The target is an ABM domain-containing protein from Streptomyces.

Target sequence: MSVHSFRAKIKPAKIAEMEEAGDKMFAAIAAARPEGVRYAWTKLEDGETYVFLVEFENDDNTPLLAVPAFKEVMATLKSEWIAEPLVVERLTPIGSYKLF

Starting binder sequence: SDKKRRQYIAMLKEVIKFVKDGEKNGGITPSEVRQHIKIHFEFGAVESEEYFELVLNANDKHAGSPNFAKKLVEELEKYLKEAESQ

Here is the predicted structure of the unmutated complex.
């Protein structure tokens, strides 16, 4: 099992567009029902910084890559929406209970 | 481009730190580092496939080494210096 966090500072002018695309992406992920993955987007109170979290049960990133909408959103995120390079960290899971 | 180079520098710094910290905390495997490198490309931290593959190939090259972490860090630190000098 692997857990990663992503801290993303987003260009203010792109926030509404990104959240709308995120809503559509999560609807597509839900419809595809990929196995062995949990994925979430959260936003800090500054309204411009996001923390994304992903868990892969088998240290295998394939479940999300098989969803075309995810790949499209990731491509747009890095090319258009981020204000700064993403901060990526691998986390050690300590415990969890129904995250969202 | 300068944007892609900054993304590459950020990835190199983060991966170097990840490997050093993992070694201090009881060891780190080539498989764990490989997944971590792939995450940068697949989750939007790095746009350049070429930069991503350079780091991935460095990991794979040293995966069989008894000094994996040290050799990987040495090579990635070299890449970081080269990237920062441009």
């Amino acid at each position: 099992m692997s857990v990663h966090s992503f801290r993303a500072k987003i260009k203010p002018a792109k926030i509404a567009e990104m959240e709308e695309a995120g809503d559509k992406m999560f609807a597509a992920i839900a419809a595809a029902r990929p196995e062995g993955v949990r994925y979430a987007w959260t936003k800090l109170e500054d309204g411009e910084t996001y923390v994304f979290l992903v868990e892969f049960e088998n240290d295998d990133n394939t479940p999300l890559l098989a969803v075309p909408a995810f790949k499209e959103v990731m491509a747009t995120l890095k090319s258009e929406w981020i204000a700064e390079p993403l901060v990526v960290e691998r986390l050690t899971p300590i415990g969890s209970y129904k995250l969202f | 481009s300068d944007k892609k180079r900054r993304q590459y520098i950020a990835m190199l710094k983060e991966v170097i730190k990840f490997v050093k910290d993992g070694e201090k905390n009881g060891g780190i495997t080539p498989s764990e580092v490989r997944q971590h490198i792939k995450i940068h490309f697949e989750f939007g931290a790095v746009e350049s496939e070429e930069y991503f593959e350079l780091v991935l190939n460095a990991n794979d090259k040293h995966a069989g080494s008894p000094n994996f972490a040290k050799k990987l860090v040495e090579e990635l630190e070299k890449y970081l210096k080269e990237a920062e000098s441009q």

All structures and binding outcomes here are computed, and none is measured.

The first candidate makes two swaps in binder helix 2, H36Y and F41Y. Binder H36 hydrogen-bonds to target H4 and rests against R90, while the binder's F41 backbone bonds to target K78. According to the structural model, the pair increases binding, and this candidate becomes the incumbent, the design that receives further swaps. The tyrosine at 36 lies against target H4 and R90 and bonds to the V88 backbone, and position 41 keeps its bond. Neither swap can be credited alone.

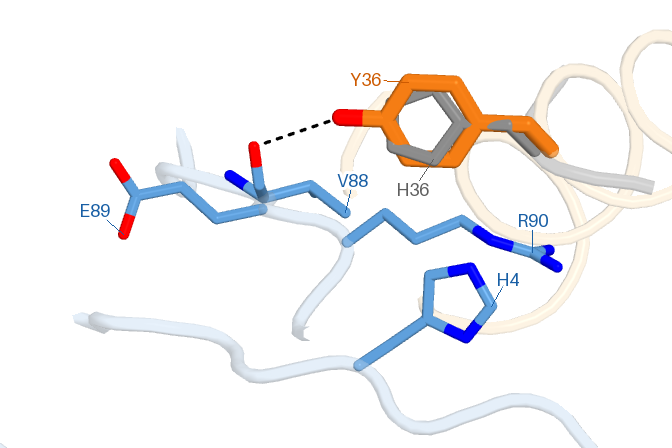
H36Y, with the old side chain gray, the new one orange, and target H4, V88, E89 and R90 blue. Dashes in these pictures mark polar contacts in a single prediction; some don't hold up in repeat predictions, and the text doesn't count them.

F18L and F43I replace two aromatic rings, one in helix 1 against target R90, the other in helix 2 within a hydrophobic pocket of target F6, Y39, V54, F56, L64, F70 and M74. The thing to know about this pair is that it greatly weakens the predicted interaction. No reliable complex emerges; isoleucine may be too short to fill the pocket, though F18L could also contribute.

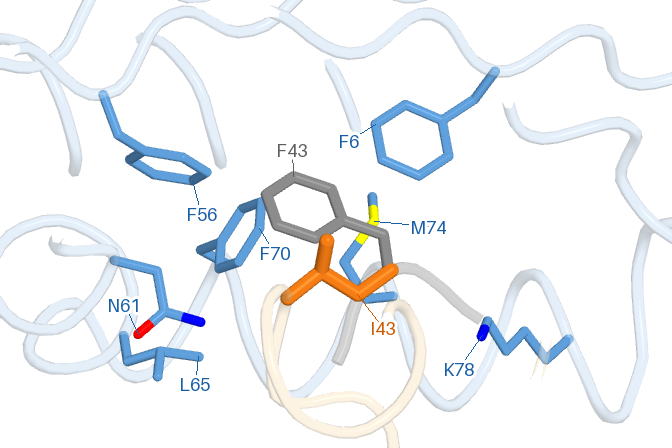
F43I among target F6, F56, F70 and M74.

K3F replaces a helix 1 lysine that hydrogen-bonds to the backbone of target K78. Compared with the incumbent, it produces much tighter predicted binding and is carried forward. The ring lies across target loop residues I82, A83, E84 and P85, and binder R6 and Q7 now meet P85 too. A broad nonpolar face probably suits this loop better than a flexible, charged chain.

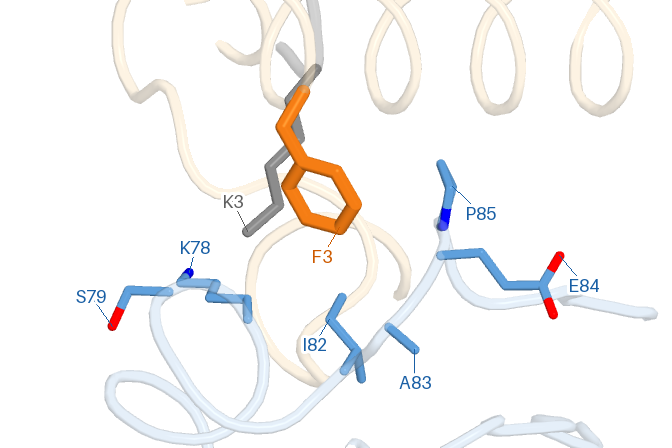
K3F beside target K78, S79 and I82 through P85.

Y41D and F43W alter the binder residue whose backbone bonds to target K78 and the one that fills the pocket. The computed binding call is a large loss. Tryptophan meets the same pocket residues, but binder positions 41 and 46 both lose their backbone bonds to target K78. The larger ring or the new charge may displace this stretch of backbone.

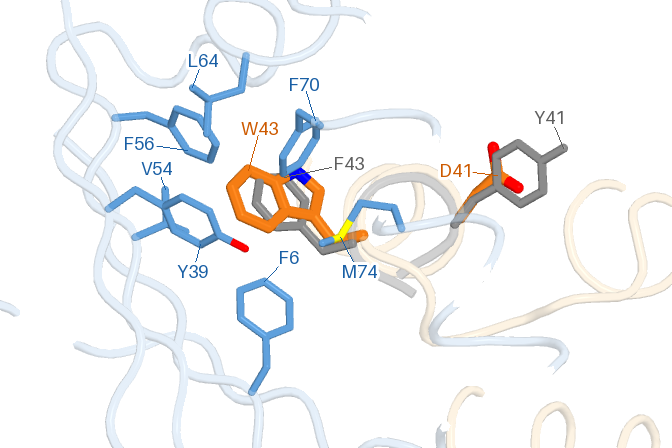
F43W and Y41D, with target F6, Y39, F56 and F70.

Q35N shortens a helix 2 glutamine that hydrogen-bonds to target S2, N61, R90 and the D59 backbone, while A45Y enlarges a loop residue resting on target L86. According to the structural model, these swaps sharply decrease binding. The binder cannot be placed with confidence, so lost reach at 35 and crowding at 45 remain conjectures.

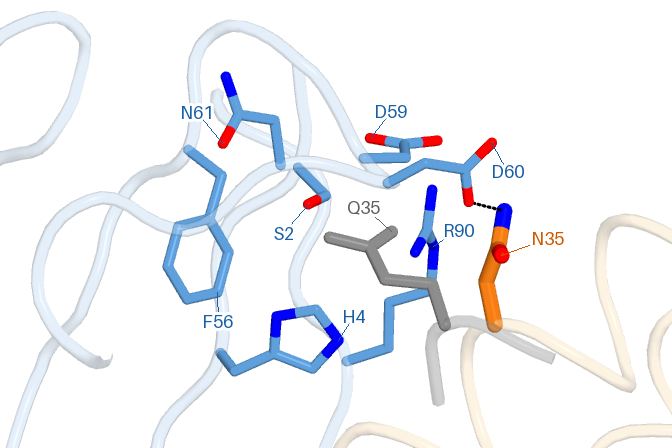
Q35N near target S2, D59, N61 and R90.

Y36W comes with E42G, both in helix 2. The tyrosine contacts target H4 and V88 through R90, and the glutamate bonds to target N61 and leans on L65. The thing to know is that the modelled interaction becomes far weaker. There is no dependable structure to inspect, but tryptophan may crowd the target strand, and glycine both removes a side chain and tends to loosen helices.

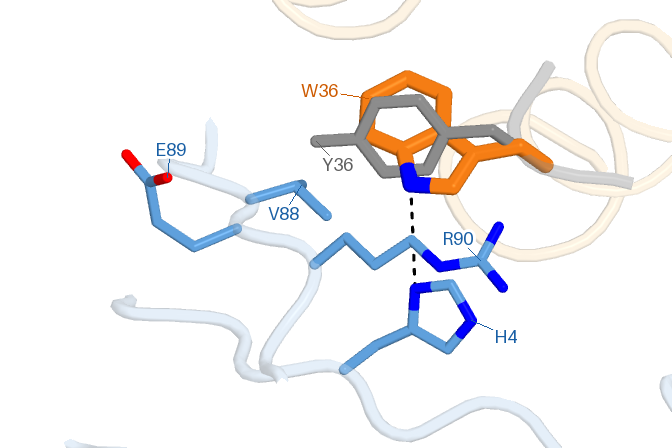
Y36W beside target H4, V88, E89 and R90.

R6K in helix 1 and H40A in helix 2 change residues lying on target P85 and V88, respectively. Set against the incumbent, they produce much looser predicted binding. Both new side chains only graze their partners, and binder Q35 and Y36 lose hydrogen bonding. The broad, flat groups of arginine and histidine probably cover this surface better.

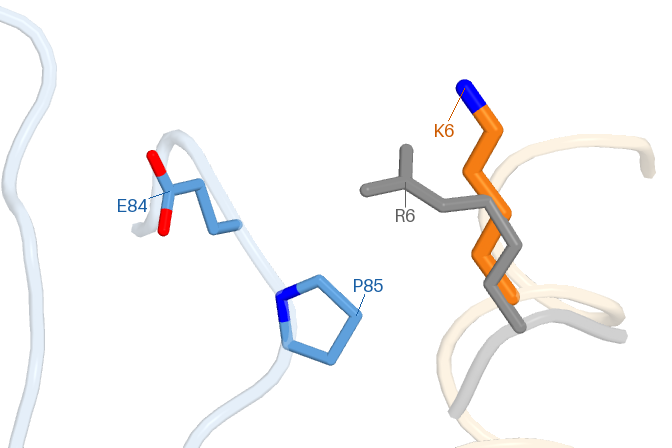
R6K next to target E84 and P85.

I39L moves the branch point of a helix 2 side chain that touches target H4, F6 and N61. The predicted binding call is essentially no change, and the incumbent stays. Leucine trades target N61 for F56, while binder Q35 loses its bonds to target S2 and N61. Added nonpolar contact may offset the polar losses.

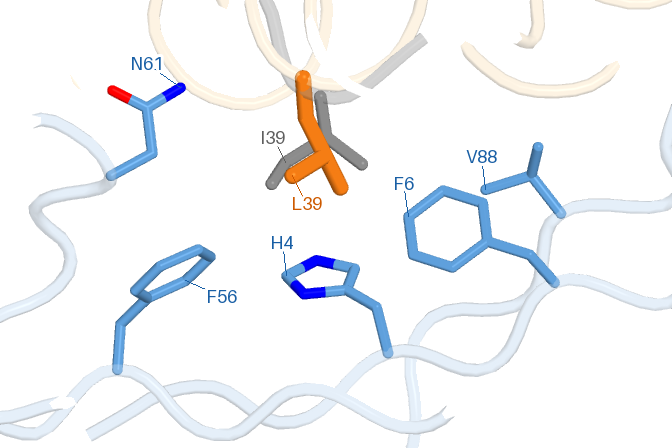
I39L among target H4, F6, F56 and N61.

Q7M replaces a helix 1 glutamine that bonds to the target K78 backbone and touches P85, and I39N replaces the isoleucine against target H4, F6 and N61. According to the model, the pair greatly decreases binding. Methionine stays in contact but cannot make the bond; asparagine bonds to target H4 but leaves F6, and binder Q35 loses much of its hydrogen bonding. Each site plausibly receives the opposite polarity to the one it prefers.

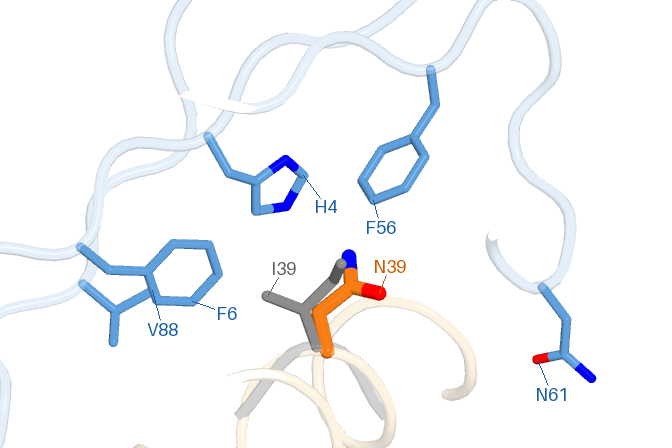
I39N facing target H4, F6 and N61.

F3K and Y41F restore starting residues at the ring covering target I82 through P85 and at the backbone link to target K78. What matters here is that the predicted interaction weakens greatly. Both residues now scarcely reach the target, and binder R6 and Q7 leave target P85. Given the effect of K3F alone, losing that ring probably explains much of the decline.

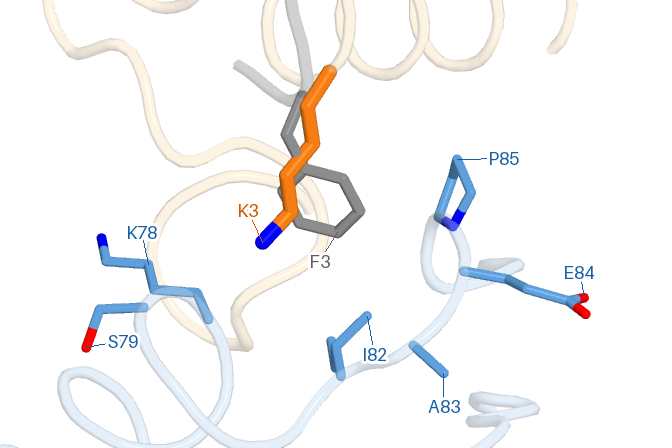
F3K beside target K78, S79 and I82 through P85.

F43L changes the pocket residue, and G44I changes the adjoining loop glycine, which only brushes target M74, L77, K78, I82 and L86. Relative to the incumbent, they produce far looser computed binding. The model settles on no trustworthy arrangement. Leucine may underfill the pocket, or isoleucine may find no room where glycine fits.

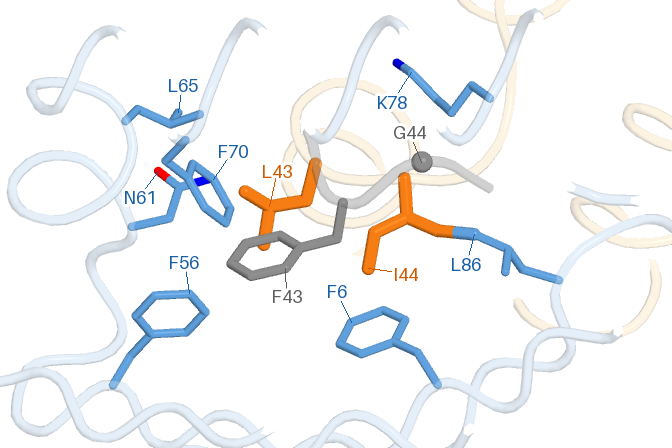
F43L and G44I, with target F6, F56, F70, K78 and L86.

Y36H is paired with I39L. The tyrosine lies along target H4 and V88 through R90, bonding to the strand's backbone, and the isoleucine touches target H4, F6 and N61. The modelled binding call is a gain, and both swaps enter the incumbent. Leucine reaches target F56, while histidine makes only glancing contact. Since I39L alone is about neutral, histidine appears to be the better partner for leucine, although the contacts do not show why.

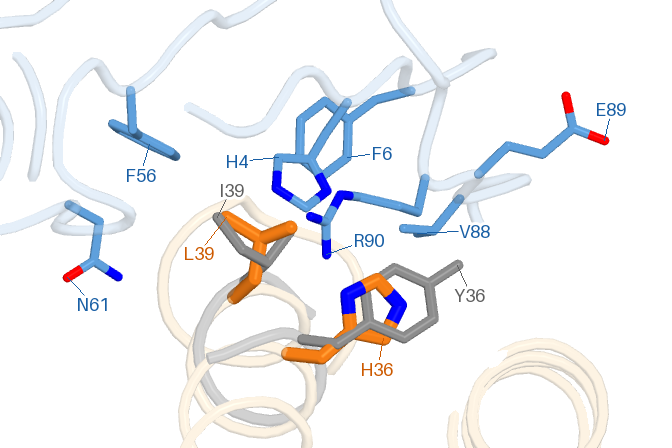
I39L and Y36H, with target H4, F6, F56, V88 and R90.

R6K and E42F replace the arginine on target P85 and the glutamate that bonds to target N61 and touches L65. According to the structural model, they decrease binding. Lysine hardly reaches the proline, and phenylalanine keeps the leucine contact without the hydrogen bond. Either loss could be responsible.

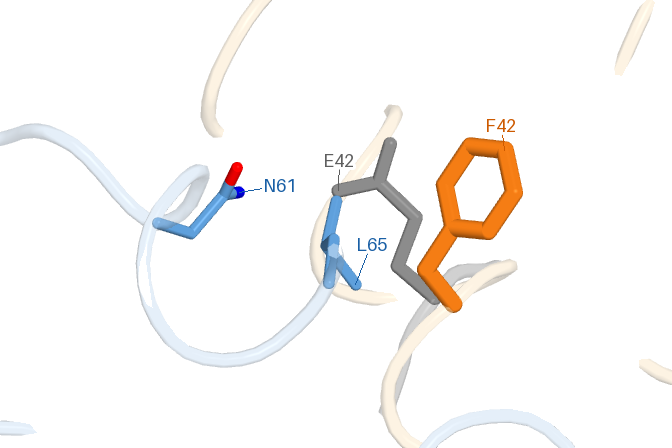
E42F beside target N61 and L65.

F18V shrinks the helix 1 residue resting against target R90. The thing to know about this swap is that it weakens the predicted interaction. Valine still touches the arginine, which even gains a salt bridge to binder E32, so the contacts alone do not explain the result. An aromatic face may suit arginine's flat, cationic group better than a small aliphatic chain does.

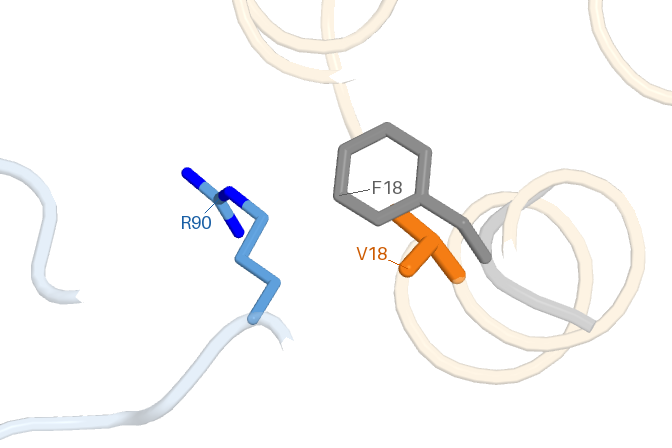
F18V against target R90.

F18K replaces the same ring on target R90 with lysine. Compared with the incumbent, it produces looser predicted binding. The new positive charge sits close to the arginine's, so repulsion probably accompanies the loss of the aromatic face.

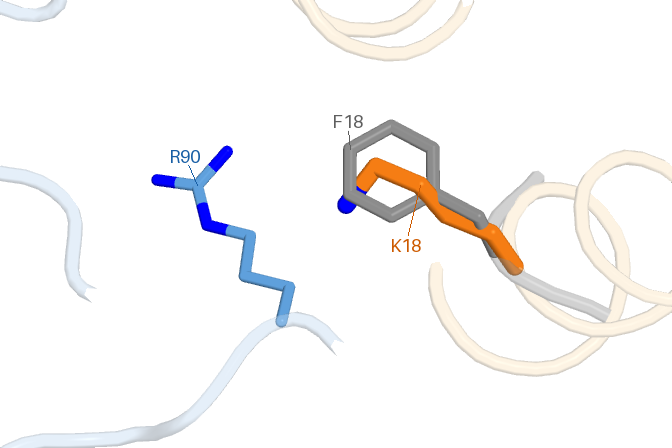
F18K against target R90.

F3Y adds a hydroxyl to the ring on target I82 through P85, and E42W replaces the glutamate at target N61 and L65. The computed binding call is a large loss. Tyrosine bonds to the target E84 backbone but leaves I82 and A83, and tryptophan touches target L65 and K71 without bonding to N61. Binder Q7 and Q35 also lose their bonds to the target backbone, and the new contacts apparently do not compensate.

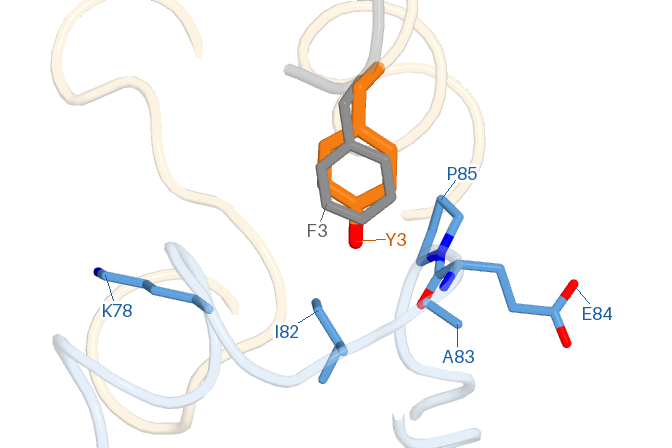
F3Y beside target K78 and I82 through P85.

Q7M and L39K replace the glutamine at target K78 and P85 and the leucine against target H4, F6 and F56. According to the model, binding decreases steeply. No credible bound structure results. Burying a charge among aromatic rings is a likely cost, and methionine cannot supply glutamine's hydrogen bond.

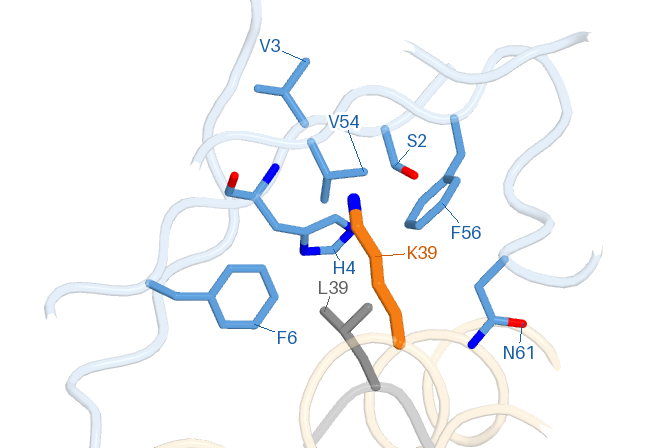
L39K laid onto the incumbent's pose, near target H4, F6, V54 and F56.

F3V and F43I put branched aliphatic residues in place of the rings on the target's I82 to P85 loop and in its pocket. The point to note is that the predicted interaction is greatly weakened. The binder's placement becomes uncertain, perhaps because neither smaller side chain covers the surface that a ring does.

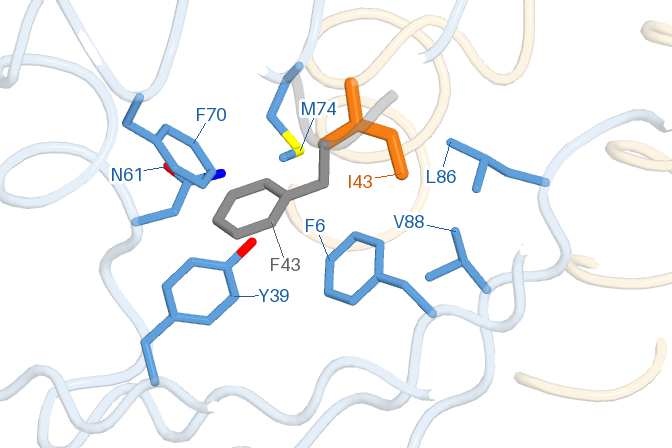
F43I among target F6, Y39, F70 and M74.

E14S shortens a helix 1 glutamate lying against target V88. Compared with the incumbent, it produces roughly equivalent predicted binding and is not kept. Serine hydrogen-bonds to that valine's backbone instead, which seems an even trade.

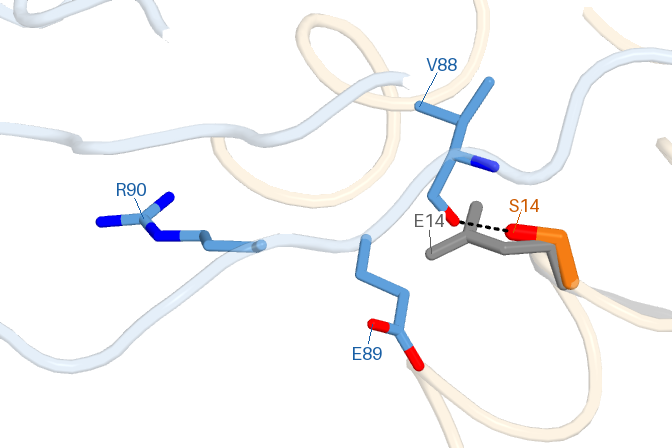
E14S beside target V88, E89 and R90.

The best design overall is the twelfth candidate, which differs from the start by K3F, I39L and F41Y and is predicted to bind far better.

Final binder sequence: SDFKRRQYIAMLKEVIKFVKDGEKNGGITPSEVRQHIKLHYEFGAVESEEYFELVLNANDKHAGSPNFAKKLVEELEKYLKEAESQ

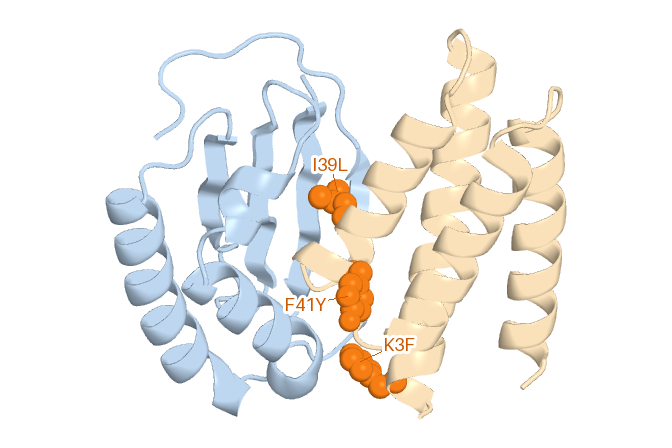
The final complex, with the target pale blue, the binder pale orange, and the side chains from K3F, I39L and F41Y as orange spheres.

The predictions favor phenylalanine at binder positions 3, 18 and 43. F3 covers the target loop from I82 to P85, and F18 lies against target R90, where valine and lysine both fare worse. Single swaps support those two choices. F43 fills the pocket around target F6, Y39, F56 and F70, and every candidate that replaces it fares far worse, though always with a second swap present. Beside it, binder position 39 suits leucine or isoleucine, with leucine doing best alongside histidine at 36.

Around these nonpolar contacts, the predictions favor keeping the hydrogen bonds from binder Q7, Q35 and E42 to target K78, D59 and N61, respectively, and from the binder backbone at 41 and 46 to target K78. They also favor retaining binder R6 on target P85 and binder H40 on target V88, while position 14 accepts glutamate or serine. On the less certain evidence of paired swaps, they disfavor polar or charged residues at binder position 39, aspartate at 41, glycine or aromatics at 42, and bulky side chains at 44 and 45.